Client: A phenylalanine sits in a loop just past the N-terminus of my target, the hydrogenase assembly protein HypC from Candidatus Komeilibacteria. How does my 77-residue minibinder meet it?

Target: MCFTIPRKIVSVHGTVAVLEDGTEADIEGIPGCRPDDYLFVTSGIAIERIDKDDGDASRRLIKKTYVEISNRN

Starting binder: SSLSAIQLFTILYELLQQAKASGDEELFQRLKKIFERAQANFIKERLEKFIKKTKSPKSRKKYEDLLNEVEAILANQ

Consultant: That is the target's F3, which lies against binder helices 1 and 2. Helix 1 also meets the target's helix, while helices 2 and 3 cover the strands around its I45 and I47. Every structure and outcome here comes from comparing computed models, with nothing measured.

Client: With the starting design as parent, take L3I and Q7N. Binder L3 rests against target D54, and Q7 grazes target S58.

Consultant: The pair is predicted to be tolerated, and the parent stays. I3 keeps the contact and N7 hydrogen bonds to S58. An exposed hydrogen bond often just replaces one with water, which may explain the lack of gain.

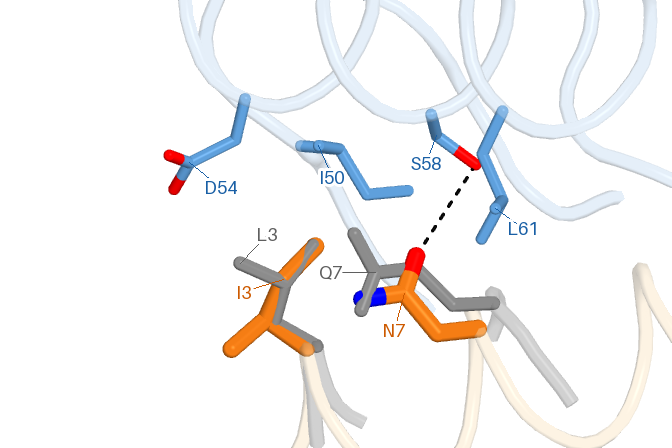
Q7N and L3I near target I50, D54, S58 and L61, with old side chains gray, new ones orange and target residues blue. Only one of the repeated predictions is pictured each time, with dashes for its possible hydrogen bonds; the description keeps to bonds found in a majority of the models.

Client: What about S2A with L47F? Binder S2 hydrogen bonds to target E48, and binder L47 leans on target I47.

Consultant: This mutant is a poorer predicted binder. A2 touches E48 without the hydrogen bond. F47 spreads over target T42, I45 and I47, while binder L66 loses T42. The ring may crowd its neighbor, though the missing hydroxyl could also matter.

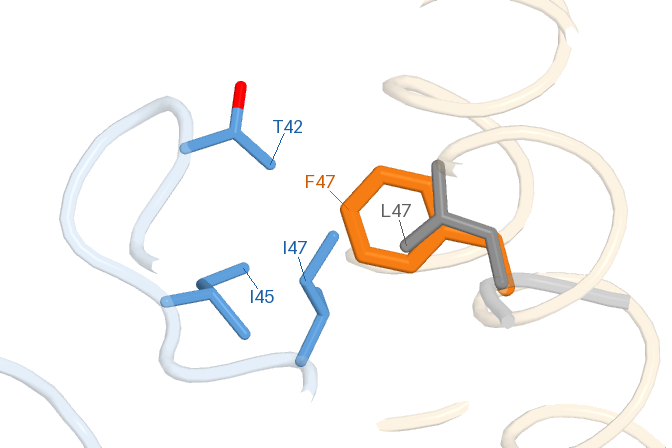
L47F beside target T42, I45 and I47.

Client: Next are I6M, K32W and R46K. I6 sits against target P6, F40 and I50, and K32 against target F3. R46 lies along target I47 and forms a salt bridge with E48.

Consultant: The prediction is essentially level, so none is kept. All three retain their partners. Methionine is still nonpolar and lysine still positive, while the tryptophan seems to add little beside F3.

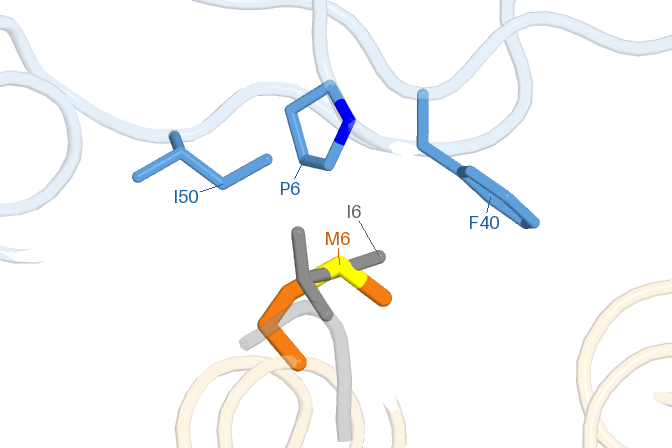
I6M with target P6, F40 and I50.

Client: And S56N with Y63E? S56 brushes target E28, and Y63 covers target I45.

Consultant: The modelled interface deteriorates. N56 makes a backbone hydrogen bond to E28, but E63 hardly reaches I45, and binder K62 loses its salt bridge to target D26. A carboxylate is probably a poor cover for isoleucine, although the two mutations are not separated.

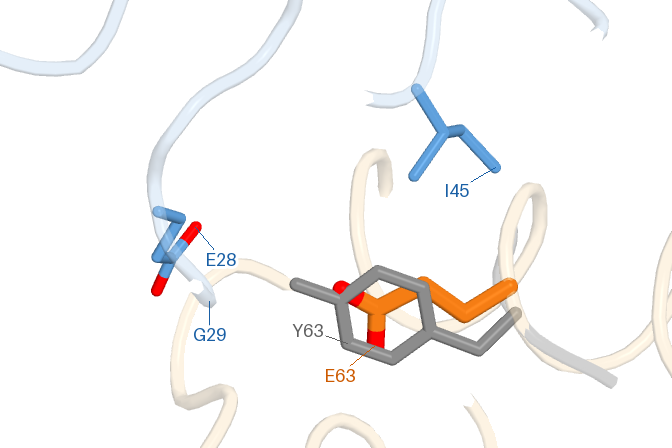
Y63E near target E28, G29 and I45.

Client: Consider S2A, L15Y and F42E. S2 has its hydrogen bond to target E48, L15 skims target I69, and F42 nestles among target F40, I47 and E48.

Consultant: That combination comes out behind in the prediction. Y15 gains target T65 and I69, but A2 drifts out of contact and E42 puts a negative charge close to E48. Trading aromatic packing for repulsion is the likeliest cost.

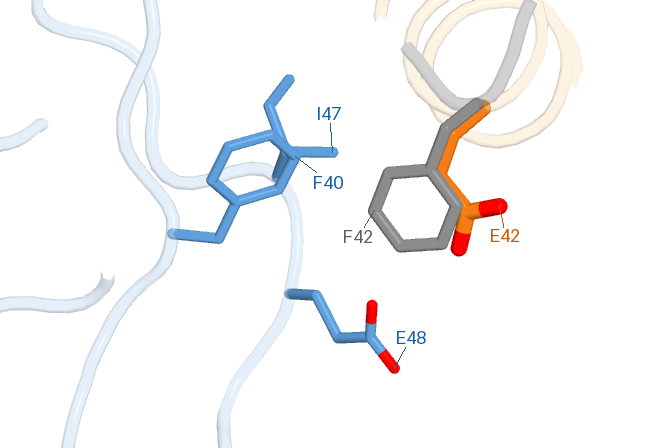
F42E facing target F40, I47 and E48.

Client: What does F50L do alone? The ring spans target G29, I30 and I47.

Consultant: It is predicted to be tolerated, without displacing the parent. L50 holds only I47, and binder F42 slips off that residue. A smaller nonpolar side chain appears sufficient, so the reach to G29 and I30 may be dispensable.

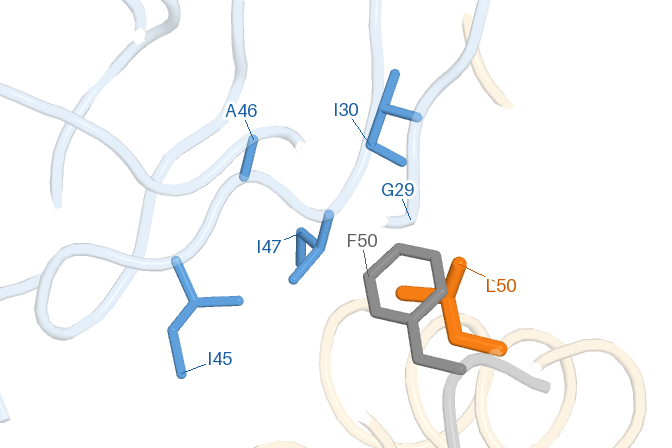
F50L beside target G29, I30 and I47.

Client: Suppose I combine F35M, F50H and T54Y. F35 touches target F3, F50 covers that same patch, and T54 hydrogen bonds to target E28.

Consultant: You get a poorer predicted binder. M35 stays with F3, H50 hydrogen bonds to the target's I47 backbone, and Y54 lies against G29, bonding to its backbone. Binder I43 loses target M1. Since leucine passes at 50, histidine may be too polar there, but the other mutations could contribute.

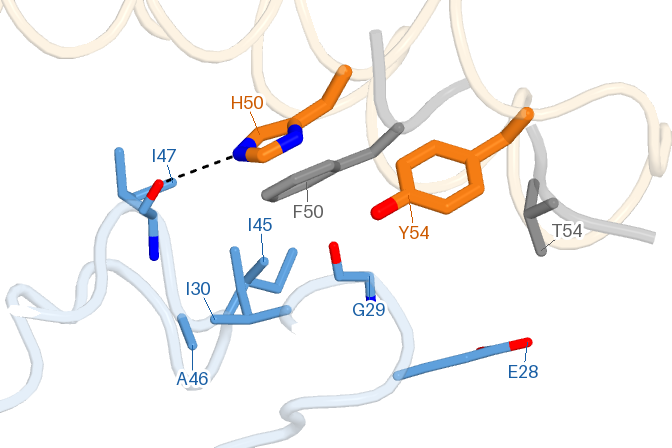
F50H and T54Y near target E28, G29, I30 and I47.

Client: How about L16I, K32R and K62R? L16 and K32 both flank target F3, and K62 pairs with target D26.

Consultant: The prediction hardly moves, and the parent stands. I16 and R32 make no lasting contact, while R62 keeps the salt bridge and adds target I45. Either those F3 contacts matter little, or gains elsewhere offset their loss.

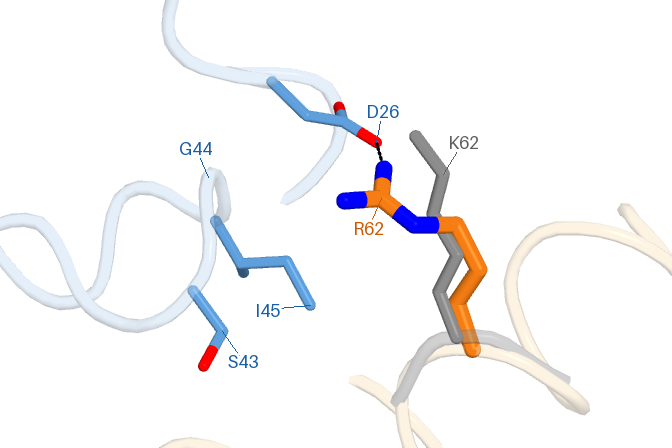
K62R with target D26, S43 and I45.

Client: Then take K32S by itself, shortening the lysine beside target F3.

Consultant: It makes no real predicted difference and is not adopted. Even serine touches F3, which suggests that position 32 needs neither length nor positive charge.

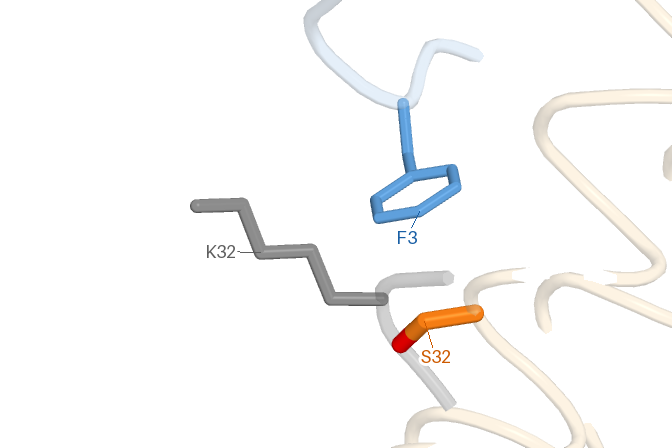
K32S next to target F3.

Client: What of I43T, Y63L and E69K? I43 is set among target M1, F40, T42 and I47. Y63 covers target I45, and E69 just reaches target S43.

Consultant: The modelled interface deteriorates sharply. T43 retains only T42, whereas L63 still meets I45 and K69 has no regular partner. I suspect position 43 most, because a smaller, polar residue leaves a central hydrophobic patch unfilled, but no mutant isolates it.

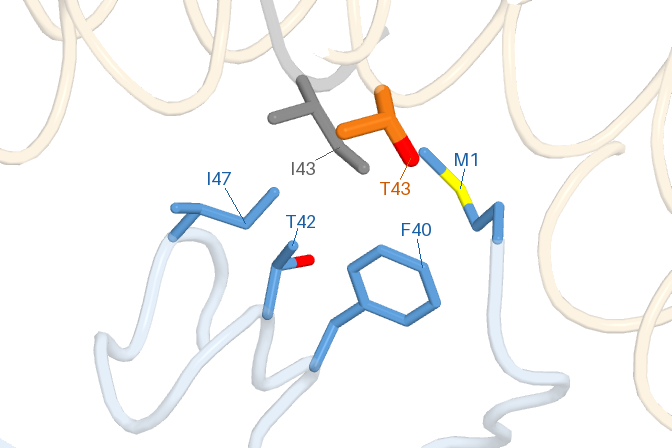
I43T among target M1, F40, T42 and I47.

Client: And E36L alone? The glutamate lies against target F3.

Consultant: It is predicted to be damaging. L36 still touches F3, so the contacts do not explain the result. Adding hydrophobicity beside an aromatic ring does not automatically help.

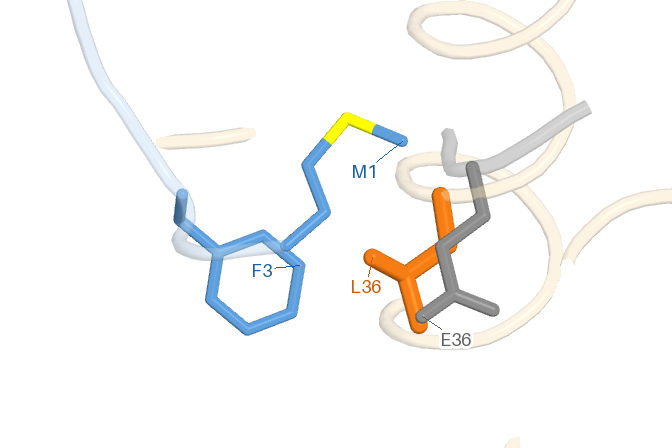
E36L near target M1 and F3.

Client: Now K32I with R46L. K32 borders target F3, and R46 runs past target I47 to pair with E48.

Consultant: This mutant comes out far behind in the prediction. The binder cannot be placed reliably, so there are no new contacts to read. Position 32 accepts several other residues, which points toward R46L: unlike lysine, leucine cannot form the salt bridge. That remains an inference.

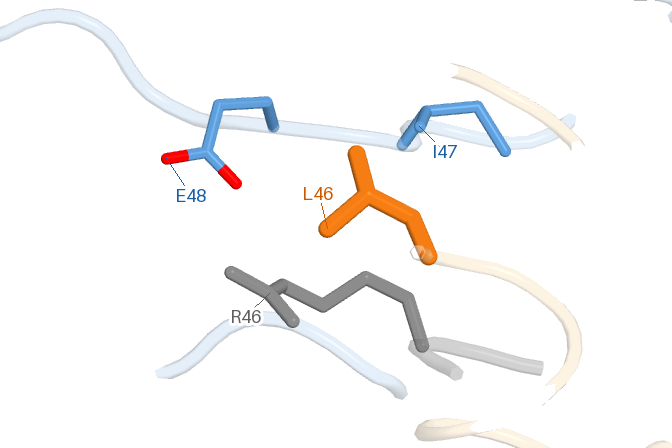
R46L with target I47 and E48.

Client: What happens with A40Y, K62M and L66N? A40 grazes target M1, K62 pairs with target D26, and L66 sits on target T42 and I45.

Consultant: The set is predicted to be damaging. Y40 lies against M1 and hydrogen bonds to its backbone, M62 touches D26 and I45, and N66 bonds to target S43 while keeping I45. Helix 1 contacts also shift. The new hydrogen bonds may not repay the lost salt bridge and leucine packing.

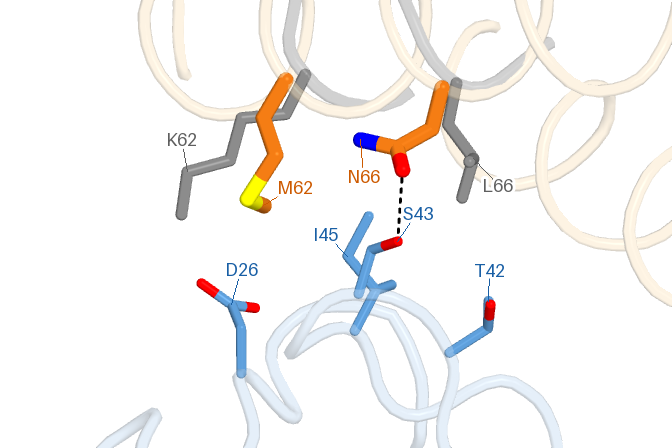
L66N and K62M near target D26, T42, S43 and I45.

Client: Take F35L with S59A. F35 contacts target F3, and S59 hydrogen bonds to target E28.

Consultant: This is a better predicted binder and becomes the parent. L35 keeps F3, while A59 only brushes E28, so that hydrogen bond looks expendable. Leucine may fit F3 more comfortably, or alanine may steady helix 3. The contacts do not settle which.

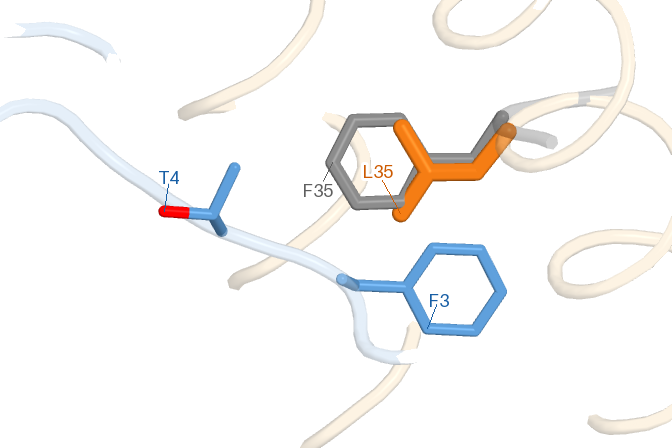
F35L beside target F3 and T4.

Client: On that parent, how do Q17L, K33R and E36S fare? Q17 and K33 have no consistent partner, and E36 adjoins target F3.

Consultant: They are predicted to be tolerated, leaving the parent in place. L17 and R33 stay clear of the target, and S36 still meets F3. Given the E36L result, position 36 may prefer a polar residue without needing a charge.

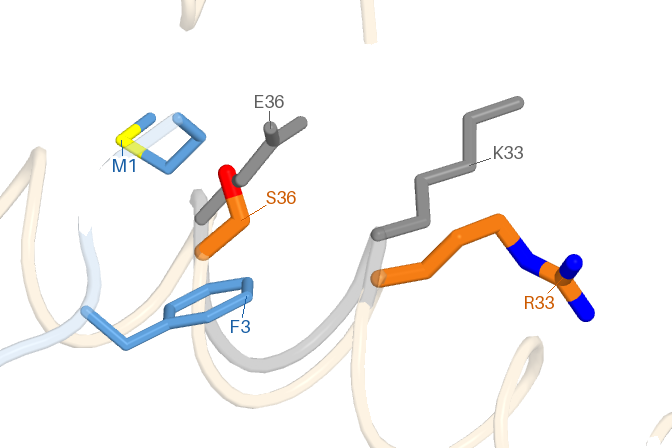
E36S and K33R near target M1 and F3.

Client: What about E14V, K33R and R46K? E14 now only skims target I62 and Y66, and K33 touches nothing. R46 lies on target I47, bonds to its backbone and pairs with E48.

Consultant: The modelled interface improves, and all three carry into a new parent. V14 settles against target I62 and T65, R33 remains unengaged, and K46 keeps the packing and salt bridge without the backbone bond. K33R and R46K each appear in neutral mutants, so valine on this largely nonpolar helix face is the probable, though unproven, source.

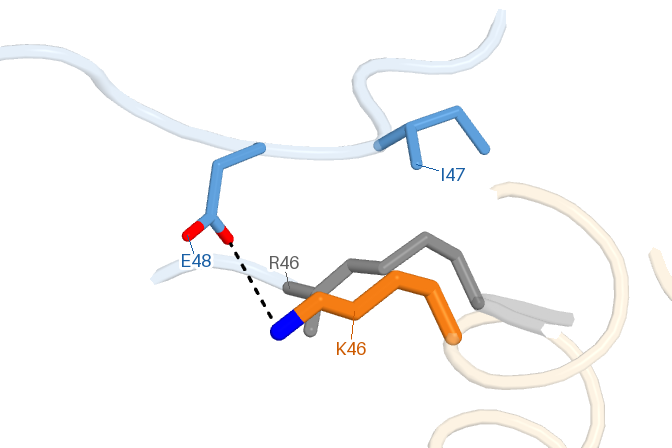
R46K alongside target I47 and E48.

Client: And Q17L alone? In this parent, Q17 rests against target Y66.

Consultant: It comes out ahead in the prediction and is kept. L17 contacts both T65 and Y66 of the target, though binder T10 loses target I62. Earlier, the same leucine found no partner. V14, a helical turn away, may now help seat it, but the earlier mutant also differs at positions 36 and 46.

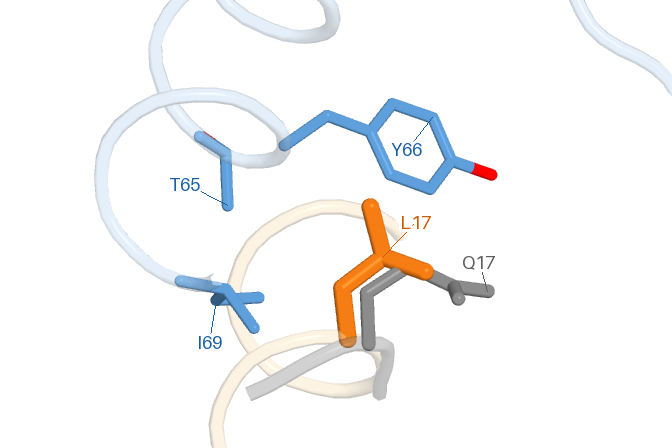
Q17L with target T65, Y66 and I69.

Client: Which design is best overall?

Consultant: That last mutant, carrying E14V, Q17L, K33R, F35L, R46K and S59A. It is a far better predicted binder than the start, with a confidently modelled interface.

Final binder: SSLSAIQLFTILYVLLLQAKASGDEELFQRLKRILERAQANFIKEKLEKFIKKTKSPKARKKYEDLLNEVEAILANQ

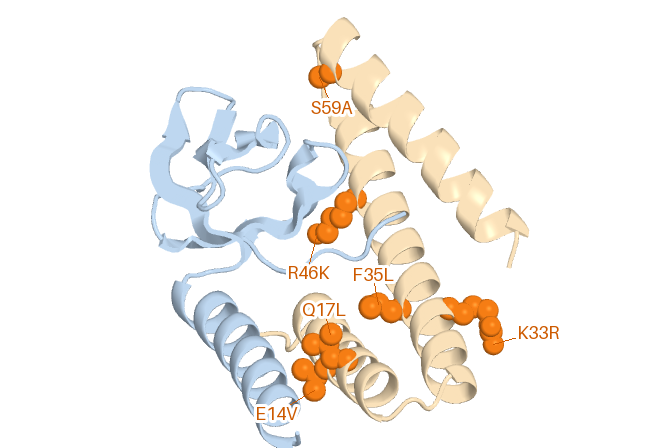
The final complex, with the target pale blue, the binder pale orange and side chains that differ from the start as orange spheres.

Client: So what does this target want from a binder?

Consultant: The predictions favor nonpolar cover over its strands. Binder F42 and I43 sit at the center, on target F40 and I47. L47 and phenylalanine or leucine at 50 extend the cover of I47, while Y63 and L66 take target I45. Beside that patch, they favor lysine or arginine at binder 46 for target E48, and probably at 62 for target D26.

Along the target's helix, they favor aliphatic residues such as binder V14 and L17, facing L61, T65 and Y66. Around target F3, leucine suits binder 35, position 32 is permissive, and 36 does best left polar.

They disfavor acids at binder 42 or 63, polar replacements at 43, 50 or 66, a ring at 47 and loss of the charge at 46, although all these come from combined mutations. New hydrogen bonds do not rescue the mutants that give up hydrophobic packing.